The target was a carbohydrate binding module family 25 domain-containing protein from bacteria.

Target sequence: MATVSFSSDWSHQQNGDIRSGERMRIEYATERLPHHRAERYGQRAWSILVHLRFHPSLQGGTGDVSSGACEVDVPANTSQIELWFHNTDHTGGSSWDSRYGQNYWLDVKTAG

Starting nanobody, numbered sequentially along the chain: EVQLVESGGGLVQAGGSLRLSCVASGINIKGYVLAWYRQPPGNERDWVATIIFSLTYYADSVKGRFTVSRDNAKNTLYLQMNSLEPEDTATYYCWDYHDRIWGQGTLVTVSS

Structure prediction before any mutation:
């Protein structure tokens, strides 16, 4: 399973090929988005979410990386993945990790 | 193209109810993170409610009175507003965190 890791030093690295029709793993250092850490009644009240757009179909995906990682499905007929992150305190506050609106782009190979 | 179209706004007396709808086109909203915001006259846009997967979150000012929901089969986001108060007067917008787009808005006026 391919893994893309977004590290605390603001770099990212890919291990393995991302393939259409398969799953991939996204690892995210949560200190990249350190704000909006709410707690309510002793419970975590915040999330960090990855948003994905699969090209060329323009299908969307969402993953929860609040624990530091998630796995997502890569649809068939995908040749590139556009992705970005945001956090939320579930009260409308948000910060974004999107490379100033350019987002992150990953190449996808055919299965097999 | 991705479009969000709100409807259901109108004039209502204090204590009344309305249900707002936001119909999406050009996307399948299943798995999306969606929200309602409102802009009172002469003020900034304020967060109202968010739906993330099956979880819902509300601004304190509307908690217990408003309910956000979605119907994936109709590709529609809803906001049920009960016990309306004059301070709920605003233009209500749906927001798509995935595509980072707004709808056109629907005006709700609550008379005292």
């Amino acid at each position: 399973m391919a893994t893309v890791s977004f590290s605390s030093d603001w770099s990212h690295q890919q291990n393995g090929d991302i393939r259409s029709g398969e799953r991939m793993r996204i690892e995210y250092a949560t200190e990249r988005l350190p704000h909006h850490r709410a707690e309510r009644y002793g419970q975590r009240a915040w999330s960090i979410l990855v948003h994905l757009r699969f090209h060329p179909s323009l299908q969307g995906g969402t993953g929860d990386v609040s624990s530091g990682a998630c796995e997502v499905d890569v649809p068939a007929n995908t040749s590139q993945i556009e992705l970005w992150f945001h956090n939320t305190d579930h009260t409308g506050g948000s910060s974004w990790d999107s490379r100033y609106g350019q987002n992150y782009w990953l190449d996808v190979k055919t299965a097999g | 193209e991705v479009q969000l179209v709100e409807s259901g706004g109108g004039l209502v007396q204090a204590g009344g109810s309305l249900r707002l709808s936001c119909v999406a086109s050009g996307i399948n909203i299943k798995g999306y993170v969606l929200a309602w915001y409102r802009q009172p006259p002469g003020n900034e846009r304020d967060w109202v409610a968010t739906i993330i997967f099956s979880l819902t979150y509300y601004a304190d000012s509307v908690k217990g009175r408003f309910t956000v929901s979605r119907d994936n089969a109709k590709n529609t986001l809803y906001l049920q507003m009960n016990s309306l108060e004059p301070e709920d007067t605003a233009t209500y917008y749906c927001w798509d965190y995935h595509d980072r787009i707004w709808g056109q808005g629907t005006l709700v006026t609550v008379s005292s």

Every structure and effect on binding described here was computed, not measured.

## Variant 1: positions 98 and 99

The nanobody's CDR3 received glycine in place of His98 and asparagine in place of Asp99. Neither original residue had assignable contacts, because the starting design had no reliable placement on the target. The calculation disfavored the variant. It also lacked a dependable pose, leaving no structural explanation.

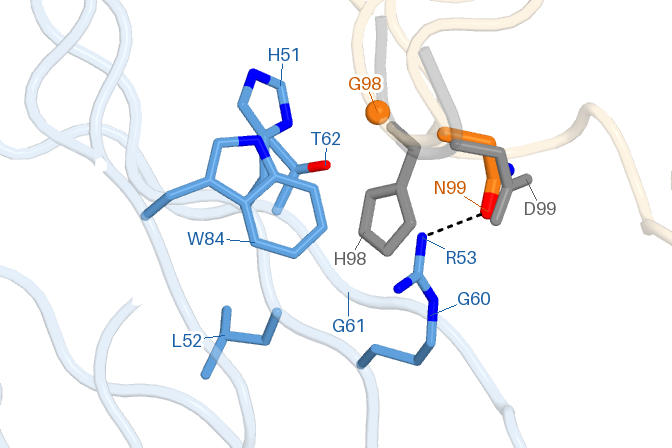
Gly98 and Asn99 near target His51, Arg53 and Thr62, with old side chains gray, new ones orange and target residues blue. Only one of the repeated predictions is pictured each time, with dashes for its possible hydrogen bonds; the text follows the consensus of the predictions, so the two can differ.

## Variant 2: positions 98 and 100

Glutamate in place of His98 came with tryptophan in place of Arg100, again at CDR3 positions without known partners. By the model, this variant was less likely to bind than the starting design, which remained the parent. Its placement was too uncertain to show why.

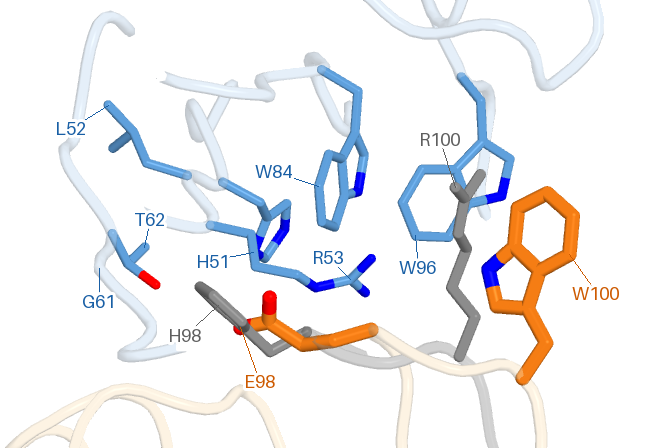
Glu98 and Trp100 with target His51, Arg53, Trp84 and Trp96.

## Variant 3: positions 31 and 98

This variant had glutamine in place of Gly31 in CDR1 and asparagine in place of His98, neither of which had established contacts. It was favored by the calculation and became the parent.

A credible pose emerged. Gln31 made a backbone hydrogen bond to target Thr62, while Asn98 lay against target His51 and hydrogen-bonded to His51, Thr62 and the Gly61 backbone. A compact amide that both donates and accepts hydrogen bonds plausibly suited this polar strand surface, although either mutation could have contributed.

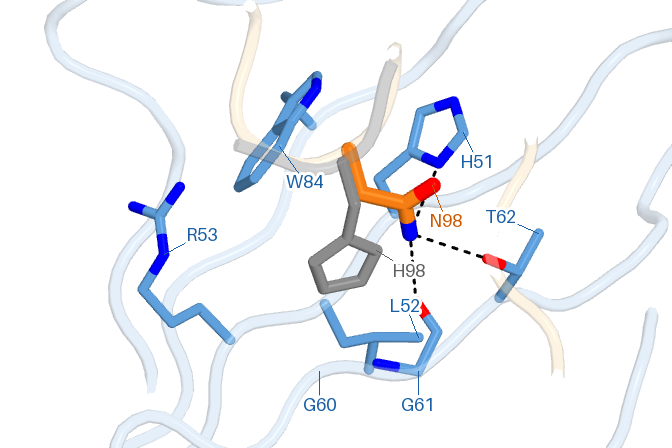
The His98 to asparagine mutation beside target His51, Gly61 and Thr62.

## Variant 4: positions 57 and 98

Phenylalanine in place of Tyr57 altered a CDR2 ring resting on target His90, and serine in place of Asn98 altered the link to target His51, Gly61 and Thr62. The model rated binding far less likely. No reliable pose remained. Serine may have been too short to bridge asparagine's partners, though the missing tyrosine hydroxyl could also have mattered.

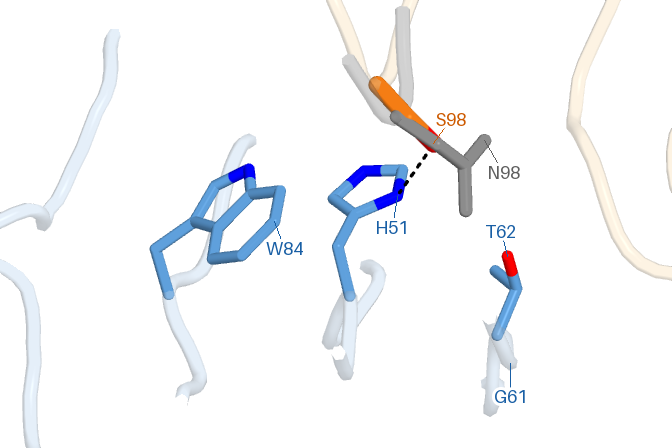
Serine replacing Asn98 near target His51, Gly61 and Thr62.

## Variant 5: positions 32 and 98

Asparagine in place of Tyr32, which lay against target Gly60, was paired with valine in place of the hydrogen-bonding Asn98. The calculation strongly disfavored the pair. The pose became uncertain, perhaps because valine's side chain cannot hydrogen-bond, or because asparagine covers less of the exposed backbone at a glycine than a ring does.

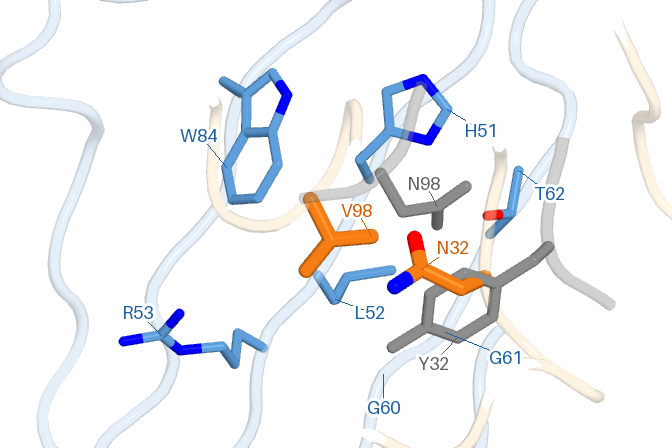
Asn32 and Val98 with target His51, Gly60, Gly61 and Thr62.

## Variant 6: position 97

The only mutation was histidine in place of Tyr97, a CDR3 residue packed against target His86 and Trp96. This variant was much less likely to bind, by the model. It had no dependable placement, suggesting that a smaller, more polar ring could not stand in for tyrosine against these two aromatics.

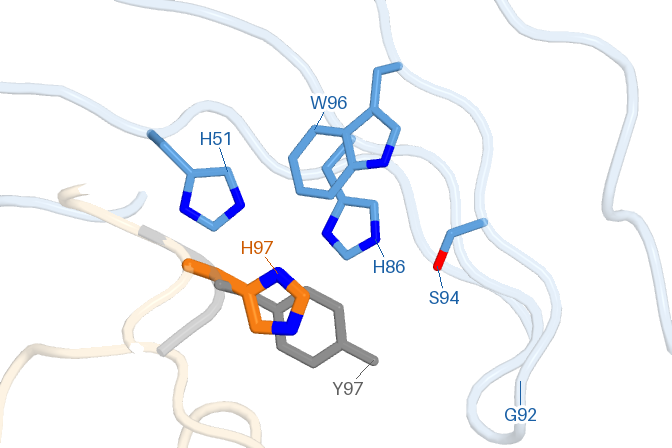
Histidine replacing Tyr97 near target His86 and Trp96.

## Variant 7: positions 28 and 50

Threonine in place of Asn28 in CDR1 accompanied leucine in place of Thr50 in CDR2. Neither old residue touched the target consistently. The calculation favored the variant, and both mutations were carried forward.

Thr28 formed a backbone hydrogen bond to target Gln59, and Leu50 reached His90 in a target loop. Leucine's longer nonpolar side chain probably helped cover that ring, but the two contributions were not separated.

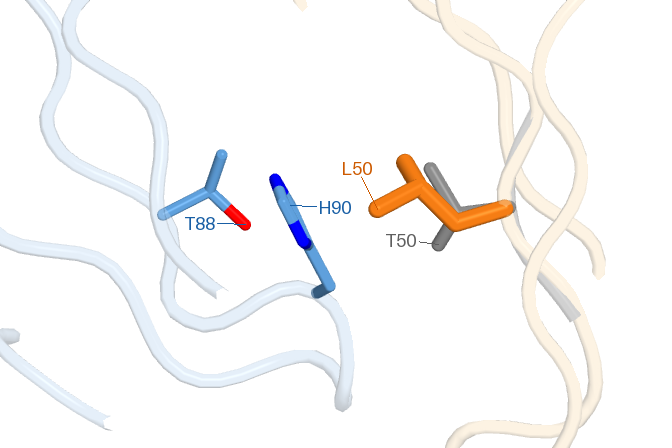
Leucine replacing Thr50 beside target Thr88 and His90.

## Variant 8: positions 27 and 100

This variant carried leucine in place of Ile27, which grazed target Leu58 and Gln59, and tryptophan in place of Arg100, which rested on target Trp84. The model judged it more likely to bind, making it the parent.

Leu27 settled against Leu58 and Gln59, and Trp100 against target Trp96. Closer nonpolar packing at either site could explain the gain. Trp100 had also appeared in the disfavored variant 2, so its value may depend on the surrounding residues.

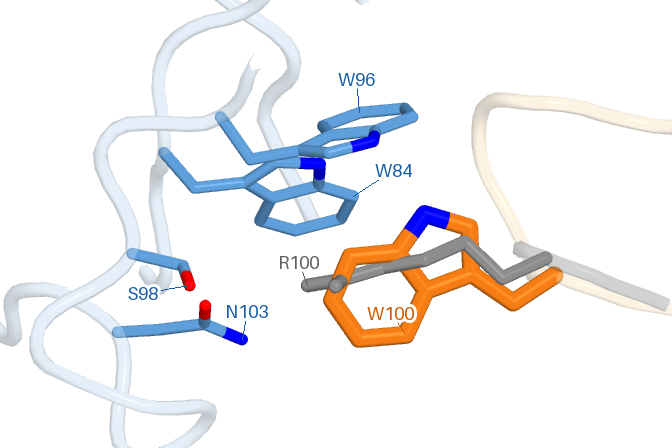
Tryptophan replacing Arg100 near target Trp84 and Trp96.

## Variant 9: positions 99 and 100

Serine in place of Asp99 changed a residue salt-bridged to target Arg53, while asparagine in place of Trp100 changed the partner of target Trp96. The result was heavily disfavored by the calculation. No trustworthy pose survived, plausibly because CDR3 gave up a charge pair and a broad aromatic surface together.

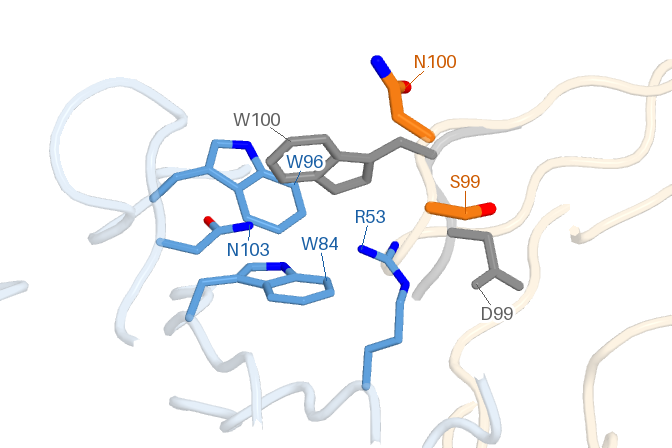
Ser99 and Asn100, overlaid on the parent's pose, with target Arg53 and Trp96.

## Variant 10: position 55

CDR2 received lysine in place of Leu55, which had no consistent target partner. Binding became more likely, by the model, and this variant took over as parent. Lys55 made no persistent contact either, so the contacts did not explain the improvement.

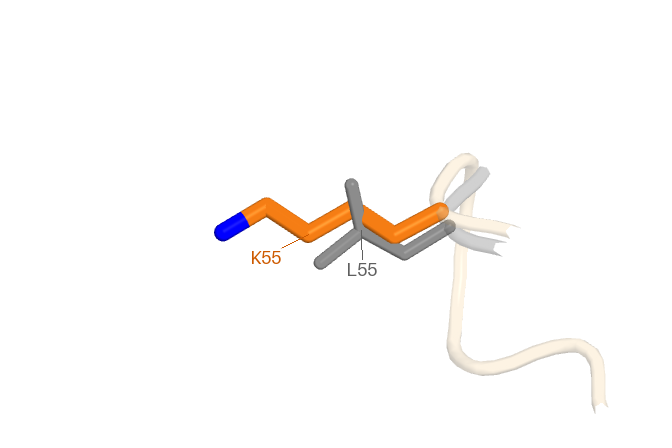
Lysine replacing Leu55, with no target residue close enough to draw.

## Variant 11: positions 50 and 99

Aspartate in place of Leu50, the neighbor of target His90, was combined with glycine in place of Asp99, which by now only brushed target Arg53. The calculation came down strongly against this variant. Its placement was unreliable. A charge at a packing site may have been costly, as may glycine's added flexibility in CDR3.

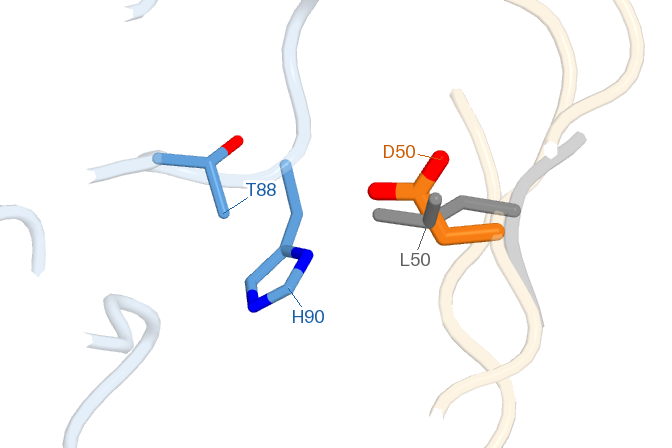
Aspartate replacing Leu50 near target Thr88 and His90.

## Variant 12: positions 28 and 57

Asparagine in place of Thr28 restored the starting residue where the backbone bonded to target Gln59. With it came phenylalanine in place of Tyr57, beside target His90. The variant was less likely to bind, by the model.

Phe57 still packed against His90, but Asn28 had no lasting contact. Leu27 also lost target Leu58, and Tyr32 lost a hydrogen bond to Gln59. This pattern suggested that threonine helped position CDR1, without excluding a cost from Phe57.

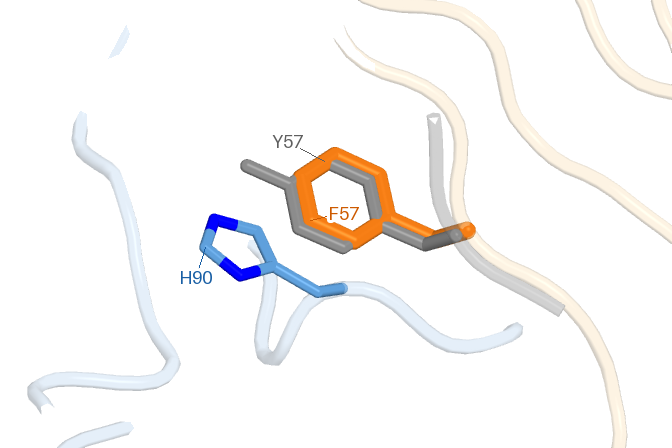
Phenylalanine replacing Tyr57 beside target His90.

## Variant 13: positions 52 and 100

Leucine in place of Ile52, a CDR2 residue touching target Leu49, accompanied arginine in place of Trp100, which lay on target Trp96. The calculation disfavored this combination by a wide margin.

Leu52 kept the Leu49 contact, while Arg100 packed against target Trp84 and hydrogen-bonded to Asn103. In CDR1, however, Leu27 lost target Leu58, and Thr28 and Tyr32 lost their bonds to Gln59. Either mutation may have shifted the nanobody, with a new hydrogen bond failing to offset the losses elsewhere.

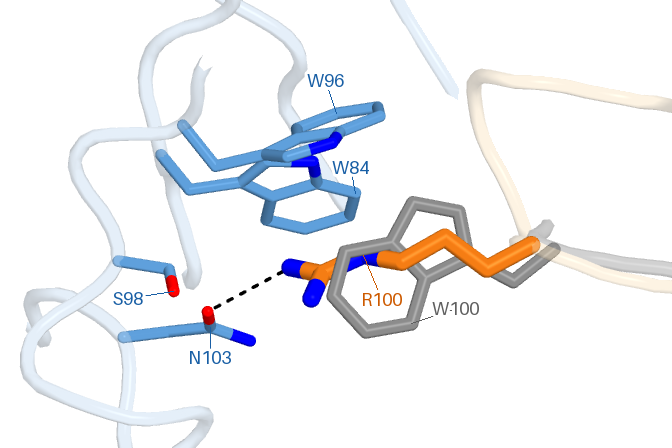
Arginine replacing Trp100 among target Trp84, Trp96 and Asn103.

## Variant 14: positions 32 and 57

The mutations were leucine in place of Tyr32 and arginine in place of Tyr57. Tyr32 had covered target Gly60 and hydrogen-bonded to its backbone and to Gln59, while Tyr57 had rested on target His90. By the model, binding was far less likely. The pose was no longer reliable, possibly because neither replacement offered tyrosine's combination of a rigid ring and a hydroxyl.

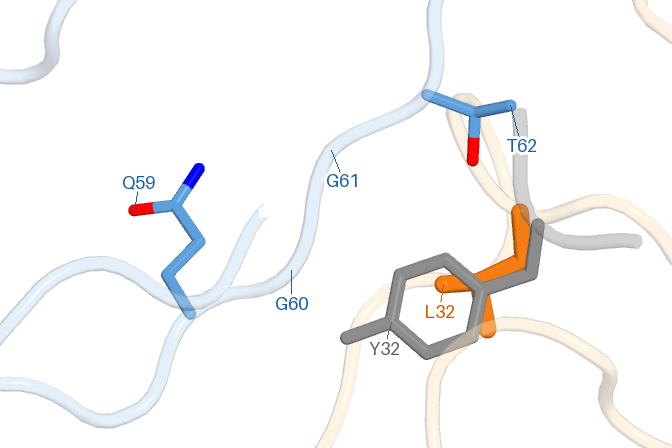
Leucine replacing Tyr32 near target Gln59 and Gly60.

## Variant 15: position 52

Aspartate in place of Ile52 changed only the residue facing target Leu49. This was sharply disfavored by the calculation. The variant had no convincing pose, probably because a carboxylate pressed against leucine would give up water without gaining a polar partner.

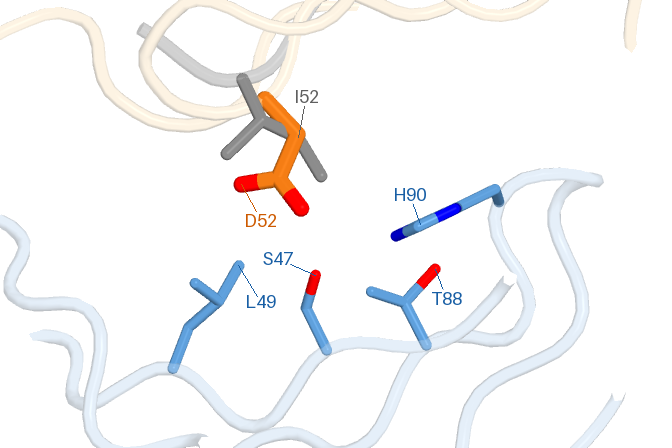
Aspartate replacing Ile52, overlaid on the parent's pose, near target Leu49.

## Variant 16: positions 50 and 97

Tyrosine in place of Leu50, next to target His90, was joined by isoleucine in place of Tyr97, against target His86 and Trp96. The model found this variant much less likely to bind. It could not be placed reliably. Losing the ring at 97 was a plausible cause, though tyrosine might also have crowded position 50.

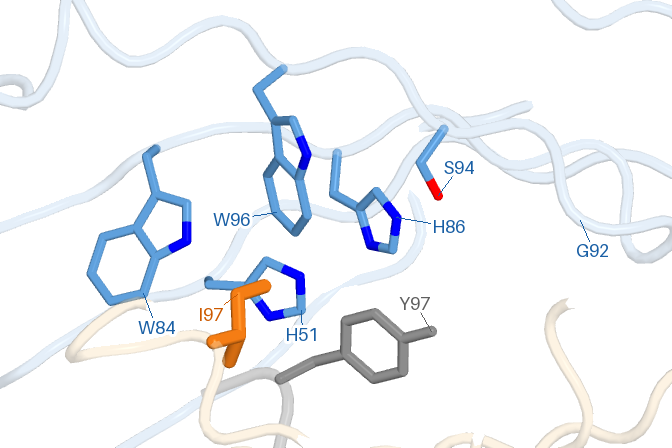
Isoleucine replacing Tyr97 near target His86 and Trp96.

## Variant 17: positions 50 and 98

Proline in place of Leu50, the partner of target His90, came with serine in place of Asn98, which bonded to target His51, Gly61, Thr62 and, through backbone, Arg53. The calculation strongly disfavored the variant. As with the earlier Ser98 variant, no dependable pose remained, hinting that asparagine's reach mattered, although proline could also have distorted CDR2.

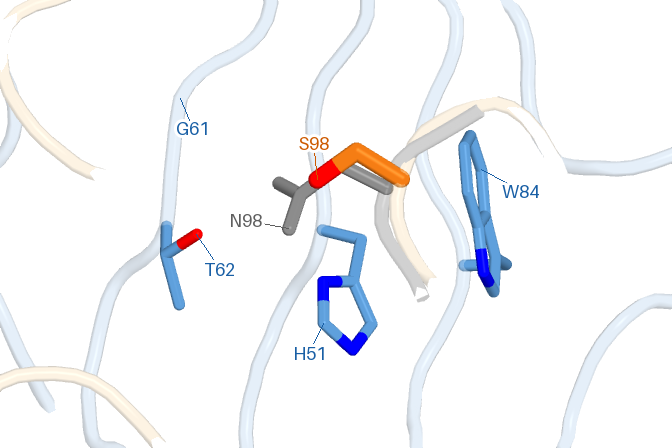
Serine replacing Asn98, overlaid on the parent's pose, near target His51, Gly61 and Thr62.

## Variant 18: positions 33 and 97

Serine in place of Val33, a CDR1 residue against target His51, was paired with leucine in place of Tyr97, beside target His86 and Trp96. Modelled binding was far less likely. The placement became uncertain, as after every replacement of Tyr97, though weaker packing by serine may have contributed.

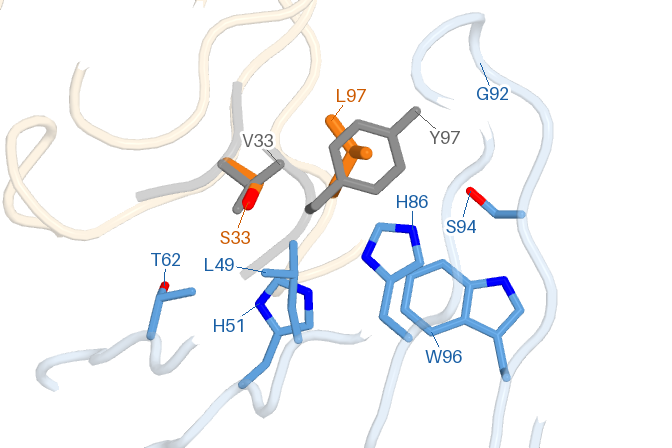
Ser33 and Leu97, overlaid on the parent's pose, with target His51, His86 and Trp96.

## The resulting design and the target's preferences

The best design was variant 10, carrying Leu27, Thr28, Gln31, Leu50, Lys55, Asn98 and Trp100. It had a confidently predicted interface and, by the model, was far more likely to bind than the starting nanobody.

Final sequence: EVQLVESGGGLVQAGGSLRLSCVASGLTIKQYVLAWYRQPPGNERDWVALIIFSKTYYADSVKGRFTVSRDNAKNTLYLQMNSLEPEDTATYYCWDYNDWIWGQGTLVTVSS

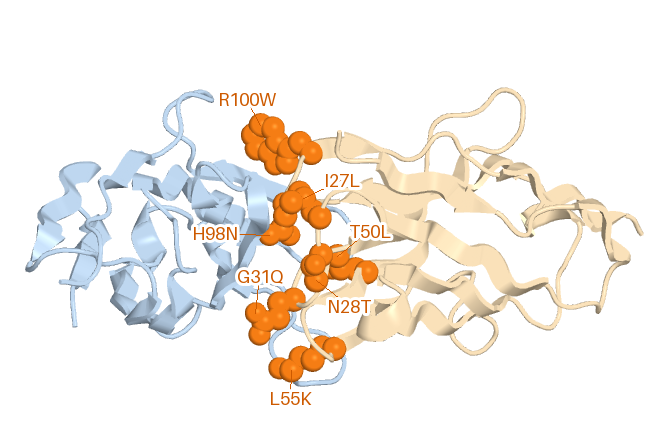
The final complex, with the target pale blue, the nanobody pale orange and side chains differing from the start as orange spheres.

The predictions favored a CDR3 with tyrosine at 97 against target His86 and Trp96, asparagine at 98 bonding to His51, Gly61 and Thr62, and tryptophan at 100 against Trp96. Along the target strand from Leu58 to Thr62, they favored CDR1 packing by Leu27, backbone hydrogen bonds from Thr28 and Gln31, and Tyr32 supplying both kinds of contact.

Nonpolar and aromatic side chains carried the rest: Val33 on target His51, Ile52 on Leu49, and Leu50 and Tyr57 on His90. Two positions never mutated also took part, with framework Trp47 on the His90 to Gly92 loop and Phe53 on target Thr62 and Gly63. Lysine was preferred to leucine at 55 for no evident reason.

The clearest things to avoid, each tested alone, were histidine at 97 and aspartate at 52. Paired mutations also argued, less directly, against replacing Asn98, removing the rings at 32, 57, 97 or 100, and putting aspartate, proline or tyrosine at 50.